A surface made of strands and loops sets a binder a mixed chemical problem. Greasy side chains lie among charged groups, amides and exposed backbone, so covering the first can mean stripping water from the rest, and a polar group that loses its water needs a new partner. Here that surface belongs to the FlgD/Vpr Ig-like domain-containing protein of a Calditrichaceae bacterium, and the binder is a helical minibinder of 63 residues.

Target sequence: MTVDGIRIGTSWGDAPLPVELSSFTAAAGNGVVTLRWVTQSEVNNERFDVLRAQERNGVYQVIGSRPGQGNSNAPTPYSFTDNLVANGSTYWYKIADVDVNGVRTEHGPVSATPQAAGTEIITLNSDAPANFKIYPAYPNPFNPSTNLKFDIPAGSQGLQDVKVEIYNTIGQKIRTLFEGIAEPATHSLAWDGADDNGQIVPGGVYFAVLTTGHFRESVKLTLVK

Starting binder: DLTDEEYREYAYNGAKSIIKAFAKGGIEAAIAAFKEIVSKPKLPVKYMNMLTRLVLLLQELEQ

Co-folded model of the target and the binder:
Amino acid sequence: MTVDGIRIGTSWGDAPLPVELSSFTAAAGNGVVTLRWVTQSEVNNERFDVLRAQERNGVYQVIGSRPGQGNSNAPTPYSFTDNLVANGSTYWYKIADVDVNGVRTEHGPVSATPQAAGTEIITLNSDAPANFKIYPAYPNPFNPSTNLKFDIPAGSQGLQDVKVEIYNTIGQKIRTLFEGIAEPATHSLAWDGADDNGQIVPGGVYFAVLTTGHFRESVKLTLVK
Amino acid sequence: DLTDEEYREYAYNGAKSIIKAFAKGGIEAAIAAFKEIVSKPKLPVKYMNMLTRLVLLLQELEQ
Repeated sequence: MTVDGIRIGTSWGDAPLPVELSSFTAAAGNGVVTLRWVTQSEVNNERFDVLRAQERNGVYQVIGSRPGQGNSNAPTPYSFTDNLVANGSTYWYKIADVDVNGVRTEHGPVSATPQAAGTEIITLNSDAPANFKIYPAYPNPFNPSTNLKFDIPAGSQGLQDVKVEIYNTIGQKIRTLFEGIAEPATHSLAWDGADDNGQIVPGGVYFAVLTTGHFRESVKLTLVK
Repeated sequence: DLTDEEYREYAYNGAKSIIKAFAKGGIEAAIAAFKEIVSKPKLPVKYMNMLTRLVLLLQELEQ
């Protein structure tokens, strides 16, 4: 490692990004938003500031912080709970890693719309998709739980009424996972195999059905025991 | 649409309600009052930030 301009691994004078972020998501519950992020590495990272706005391109306010690891080469999960939110309103979040010298790098934004729906809805990506879509469940087959990913595009009104239900093979509704409003984004919902009474259903084939306005599509689920 | 003066008065009355709720029921009551105040009209950012900061301060006082 003898020549300026040629570097192997970490180099003096080069400043890699202080944080390698693998995910940053927001989970919207009843009157609450839980942010989760995972770093794969951190370099001289003193903290993360959590920022919130009422618009994607609005004014972000620091609402809290989490200590960083300083230096880490291992995955580190973080969470932050914002309970200063109102149901039915969309909030936008960023995190900023702040190194020991005060240098900031922002990540996000990610959106969330808390509401009194049953199942917590997770925003995976707040870039508005072009079309409605429901993805194959993962894992599938599953035991004991699976995730249902779906896209909500921008509508003429922004937010859209969204329903996600589970049906059995003879068309009976087993569970209403979500019935509420959703902002344009890619979202996720978890199903643990429970019906509307909280009882675990038998192993077998089920269908998750996404219904909005004029869009209705389903995906097959296979619960194994 | 509300005027800025109407938003300011709403936010001021909201802050008083939050402080009153805190005095009676602690931080949980203050958070509940906050949620009700910000669920009605969409507040301009300066008032939302003011009310958020108030509740964050009250949380620190209880800790």

All the structures and binding outcomes that follow are a model's predictions, not measurements. Each step alters the best design so far and is judged against it, and every change is to the binder.

The first step is F34Y/L56Y. Binder F34, on helix 2, rests on target L84, while L56, on helix 3, lies against target I63 and L84. Adding this pair should make binding much weaker, and it is dropped. The model cannot place the variant with confidence, so there are no new contacts to read. Both changes bring a hydroxyl to a greasy patch, and L56Y adds bulk too; either could be the trouble.

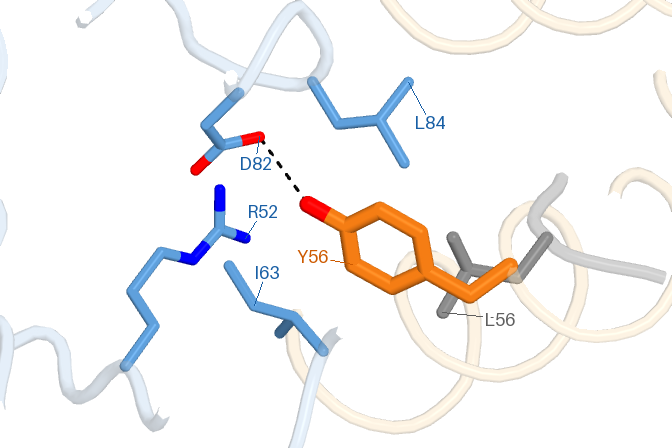
L56Y beside target R52, I63, D82 and L84, with the old side chain in gray, the new one in orange and target residues in blue. These views use one predicted model apiece and draw its polar contacts as dashes; the discussion ignores those that don't recur across predictions.

Next comes I31M/M48Q. Binder I31 also leans on target L84, and M48, on helix 3, covers target Q54 and Y91. The model suggests that the pair leaves affinity far lower than before, so the starting design stays. No reliable complex emerges. Glutamine has roughly methionine's reach but ends in a water-loving amide, which may suit the ring of Y91 poorly, though the more flexible side chain at 31 could share the blame.

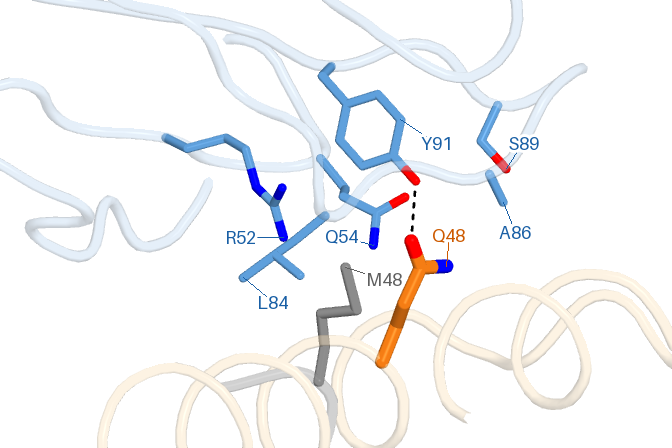
M48Q among target R52, Q54, L84, A86, S89 and Y91.

T52S removes one methyl group from a binder threonine that hydrogen-bonds to target R52 and sits against Q61. Predicted effect of T52S in the binder: it weakens binding, and threonine is retained. Serine keeps the hydrogen bond but touches target L84 instead of Q61, and binder I31 loses its own contact with L84. The hydroxyl alone seems insufficient, and the methyl probably helps to seat the helix.

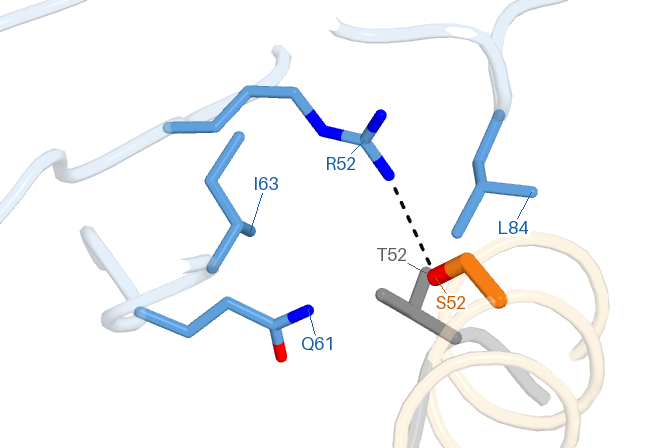
T52S with target R52, Q61, I63 and L84.

In P41R/R53Y, the binder's loop proline has no lasting contact with the target, and its helix 3 arginine only grazes target Q61. Bottom line on the pair: improved predicted binding, and both changes are carried forward. Y53 now lies against Q61, while R41 finds no steady partner. A flat ring is a plausible cover for a glutamine side chain, but replacing proline also frees the loop's backbone, and the two effects cannot be separated.

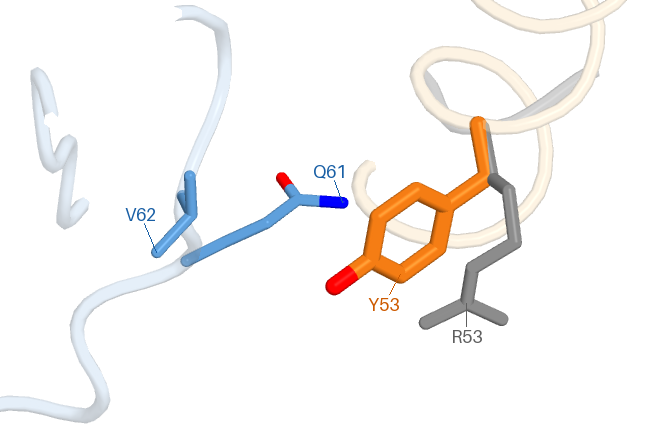
R53Y near target Q61 and V62.

V38F enlarges a valine on binder helix 2 that touches target A86. With V38F on the binder, computed binding is sharply down against the best design so far, and the change is discarded. The model finds no convincing placement. Valine already reaches the target's loop, so a phenyl ring may simply have too little room.

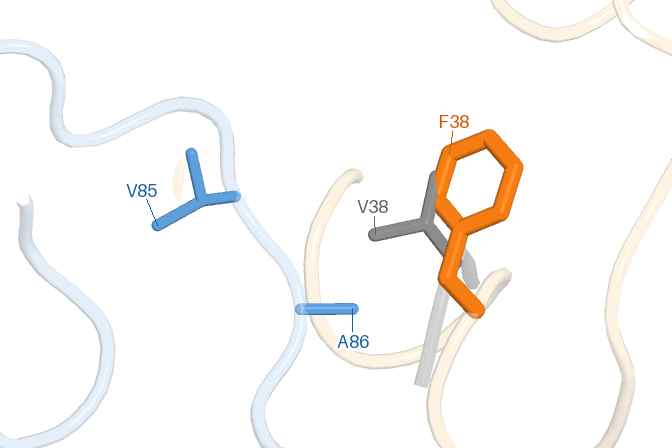
V38F next to target V85 and A86.

A32K puts a positive charge on helix 2, at an alanine that makes no consistent contact with the target. By the model's reckoning, this variant is about as good a binder as the best design so far, and it is not adopted. The lysine finds no partner either, presumably remaining in water. Binder Y53 slips off target Q61 at no evident cost, a reason for caution about crediting that contact with the earlier gain.

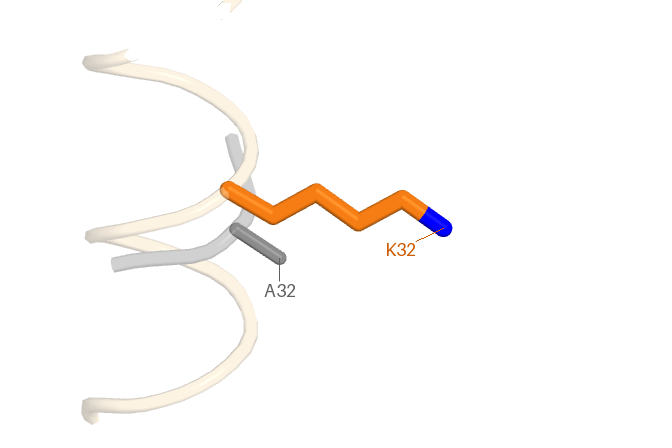
A32K, with no target residue close enough to be drawn.

I31Q/T52W alters both contact helices. Binder I31 by now touches target N83 as well as L84, and T52 still bonds to target R52 and rests on Q61. Making these changes should weaken binding greatly, and neither is kept. The bound arrangement becomes uncertain. Tryptophan replaces a small hydrogen-bonding group with a very large ring system, while glutamine brings an amide up to a leucine, so there are two plausible causes.

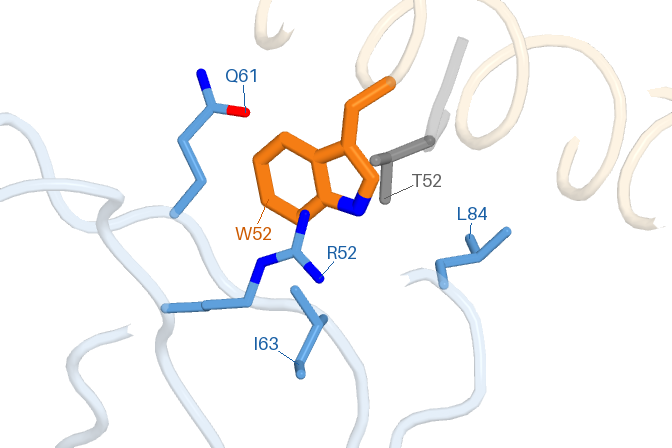
T52W with target R52, Q61, I63 and L84.

I31F/M48R replaces the same isoleucine, along with the binder methionine over target Q54 and Y91. The model suggests that affinity ends up far lower, and the pair is set aside. There is no trustworthy structure to inspect. Arginine at 48 would bring positive charge near target R52, and a ring at 31 might crowd N83 and L84, but this step tests neither idea alone.

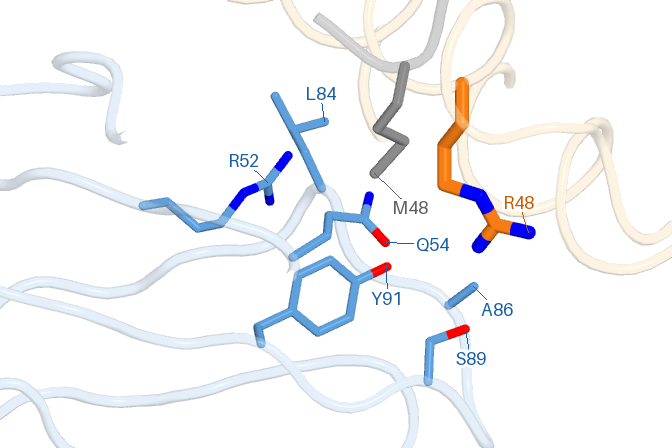
M48R among target R52, Q54, L84, A86, S89 and Y91.

In Y7L/V45S, binder Y7 lies on helix 1 with no regular target contact, and V45, on helix 3, just brushes target Q54. The computed verdict on Y7L/V45S is that it strengthens binding, so both changes join P41R/R53Y. L7 and S45 touch the target no more than their predecessors did, but hydrogen bonds appear elsewhere: binder K35 reaches the backbone of target N83, and the backbone of binder L43 pairs with target Q54. The binder may have settled a little differently, though the contacts do not reveal which change is responsible.

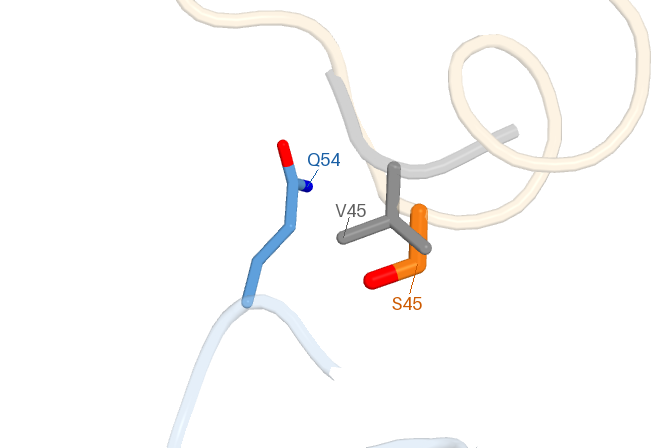
V45S beside target Q54.

F34M/L56F takes a ring from one binder position and gives one to another. Both old residues meet target L84, and L56 also meets I63. The bottom line is much poorer predicted binding, so F34 and L56 remain. The model settles on no dependable complex. Since both replacements are hydrophobic, greasiness alone appears insufficient at this patch, and shape probably matters at one position or both.

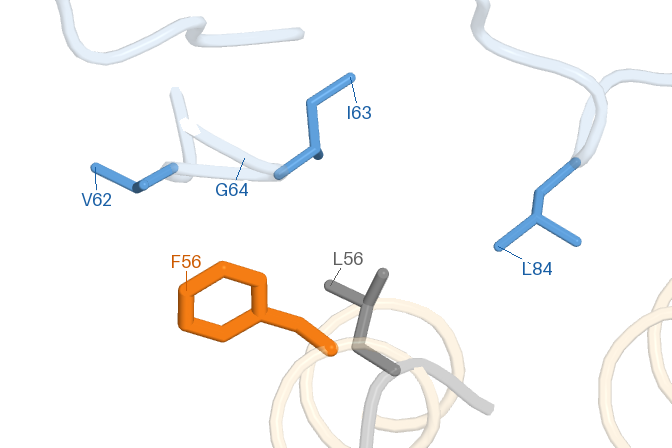
L56F near target V62, I63, G64 and L84.

M48L/N49E changes neighbors on helix 3. Binder M48 covers target Q54 and Y91, while N49 lies against target Q61 and hydrogen-bonds to it through its own backbone. With this pair on the binder, expected binding is far down, and it is rejected. The binder shifts position: L48 moves onto target A86, E49 meets target Q54, and L43 loses its bond to Q54. Binder F34, V38 and T52 gain contacts with target V85, A86 and L84, respectively, so new contacts need not mean a better fit. Leucine's shorter, branched shape or glutamate's charge could drive the move.

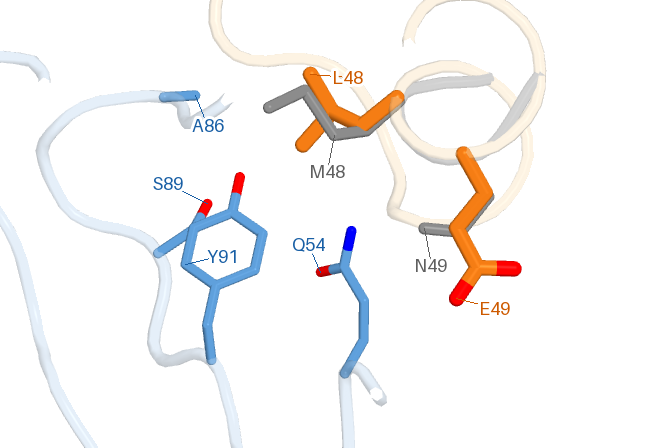
M48L/N49E with target Q54, A86, S89 and Y91, the old binder laid onto the new pose.

F34Y/K35Y replaces the binder phenylalanine on target L84 and the lysine that hydrogen-bonds to the backbone of target G31 and N83. Adding the two tyrosines should make binding far weaker, and they go no further. The model cannot say where this variant sits. Tyrosine is unlikely to bridge two backbone sites as lysine's ammonium group does, but F34Y also appeared in an earlier large loss and remains a suspect.

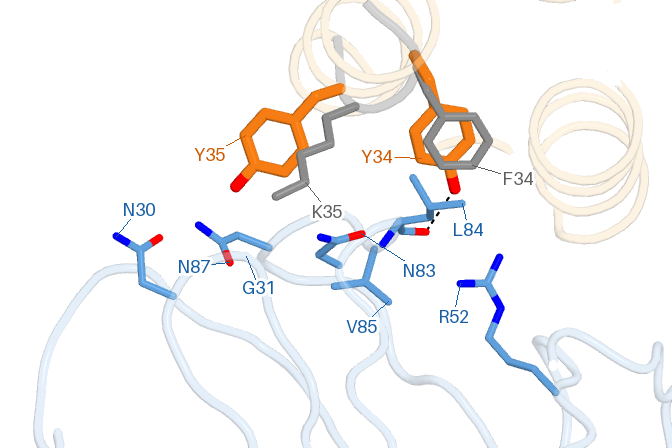
K35Y and F34Y among target N30, G31, R52, N83, L84, V85 and N87.

In F34I/L43Y, binder F34 is again the partner of target L84, and loop residue L43 offers its backbone to target Q54. The model suggests that the pair leaves affinity much lower, so the design stays as it is. No credible binding position is found. Isoleucine may fail to fill the space the ring occupied. Tyrosine at 43 has the same backbone groups as leucine, but could bend the loop that presents them.

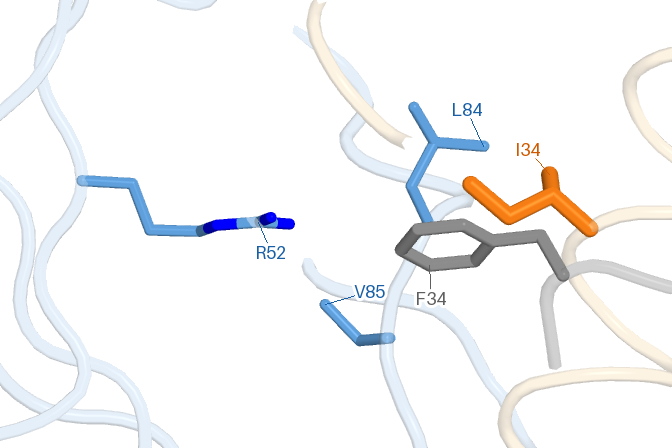
F34I with target R52, L84 and V85.

V38G/N49H removes a binder valine that now only skims target A86, and replaces the asparagine held against target Q61. The prediction for V38G/N49H is that it leaves binding about as is, and it is not carried forward. G38 lies at the fringe of target A86 and S89. H49 keeps both interactions with Q61, touches target V59 and hydrogen-bonds to its backbone, while binder K35 loses its bond to target N83. These gains and losses may roughly cancel.

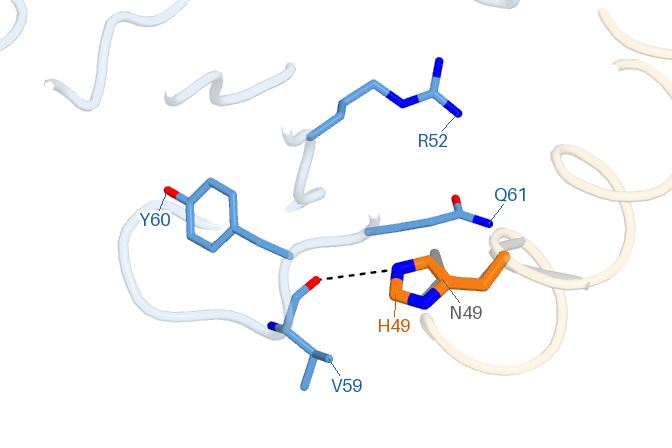
N49H beside target R52, V59, Y60 and Q61.

F34W/P44S enlarges the binder ring on target L84 and replaces a loop proline that scarcely reaches target Q54. Bottom line: modelled binding is essentially unaffected, and the previous residues stay. W34 covers both target L84 and V85, and S44 has no stable contact. Position 34 therefore seems to have room for a larger aromatic group. If tyrosine was harmful there, its hydroxyl is a likelier cause than its size.

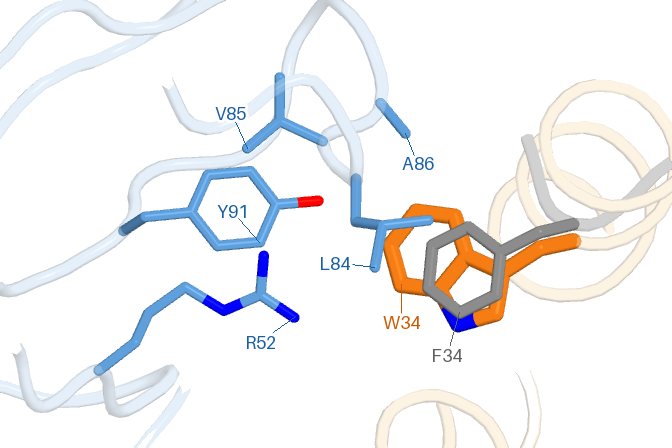
F34W among target R52, L84, V85, A86 and Y91.

I31V/S45A trims two binder side chains, the isoleucine against target N83 and L84 and the serine at the edge of target Q54. With these on the binder, predicted binding is roughly flat against the best design so far, which stands. V31 gives up N83 but holds L84, and A45 remains marginal. This suggests that L84 is the more important partner for position 31, and that the serine hydroxyl is dispensable.

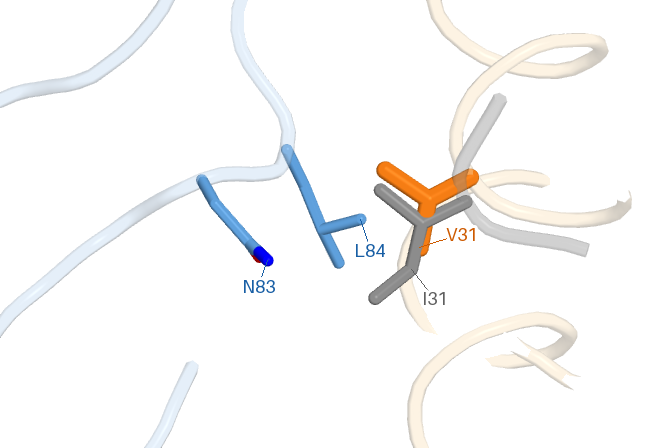
I31V next to target N83 and L84.

N49S shortens the binder asparagine that both rests on target Q61 and bonds to it through the backbone. By the model's reckoning, the variant binds about as well as the best design so far, and asparagine is left in place. Serine loses the packing but preserves the hydrogen bond. Histidine preserved it too, whereas the glutamate variant did not, so backbone placement may count for more here than side-chain size.

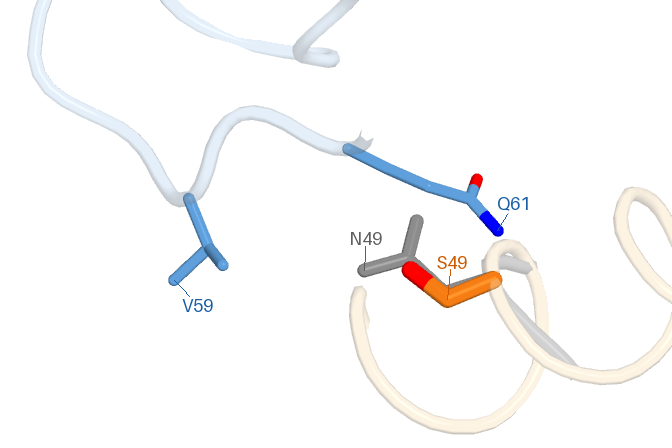
N49S near target V59 and Q61.

M48F puts a ring in place of the binder methionine lying over target Q54 and Y91. Adding M48F should make binding tighter, and the change is kept. F48 holds both contacts and also reaches target R52. A broad, rigid, uncharged ring probably suits a site lined by flat groups: a guanidinium, an amide and a phenol. That fits the losses with glutamine, arginine and leucine, although each of those came with a second change.

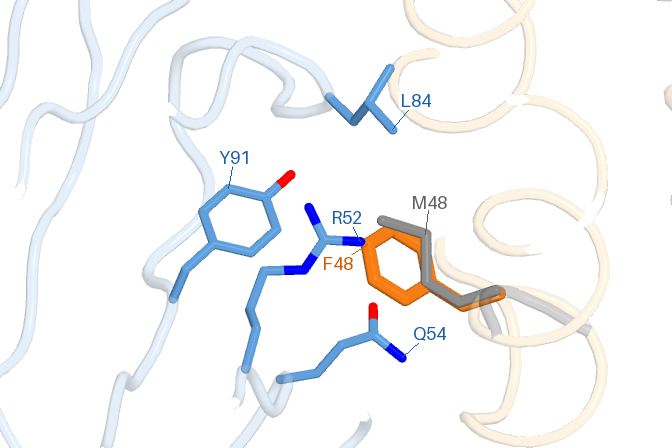
M48F with target R52, Q54, L84 and Y91.

The best design overall carries Y7L/P41R/V45S/M48F/R53Y and is predicted to bind far better than the start, with a confidently modelled interface.

Final binder: DLTDEELREYAYNGAKSIIKAFAKGGIEAAIAAFKEIVSKRKLPSKYFNMLTYLVLLLQELEQ

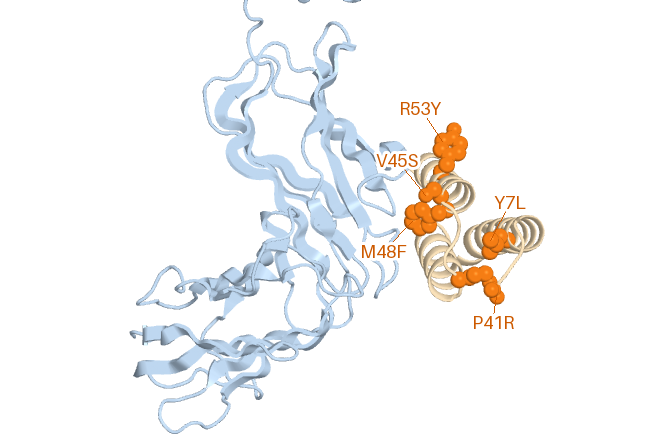
The whole final complex, with the target in pale blue, the binder in pale orange and side chains that differ from the start as orange spheres.

For this target, the predictions favor two well-fitted nonpolar contact areas. Binder positions 31, 34, 55 and 56 gather around target L84, with 56 also reaching I63. A branched aliphatic residue, isoleucine or valine, suits 31; phenylalanine or tryptophan suits 34; leucine is the supported choice at 56; and the valine at 55 was never varied. In the other area, position 48 does best with phenylalanine against target R52, Q54 and Y91, the only gain traceable to a single change.

Around these areas, the favored design supplies polar partners: threonine at 52 for target R52, lysine at 35 for the backbone of target G31 and N83, and the backbones of 43 and 49 for target Q54 and Q61. Position 49 accepts asparagine, serine or histidine. In the final complex, binder K42 also forms a salt bridge with target E55, and binder S45 touches target V59.

The predictions argue most directly against phenylalanine at 38 and serine at 52. With less certainty, because the changes came in pairs, they discourage rings at 56, tryptophan at 52, long, polar or aromatic residues at 31, tyrosine or nonaromatic residues at 34, tyrosine at 35 or 43, glutamate at 49, and glutamine, arginine or leucine at 48.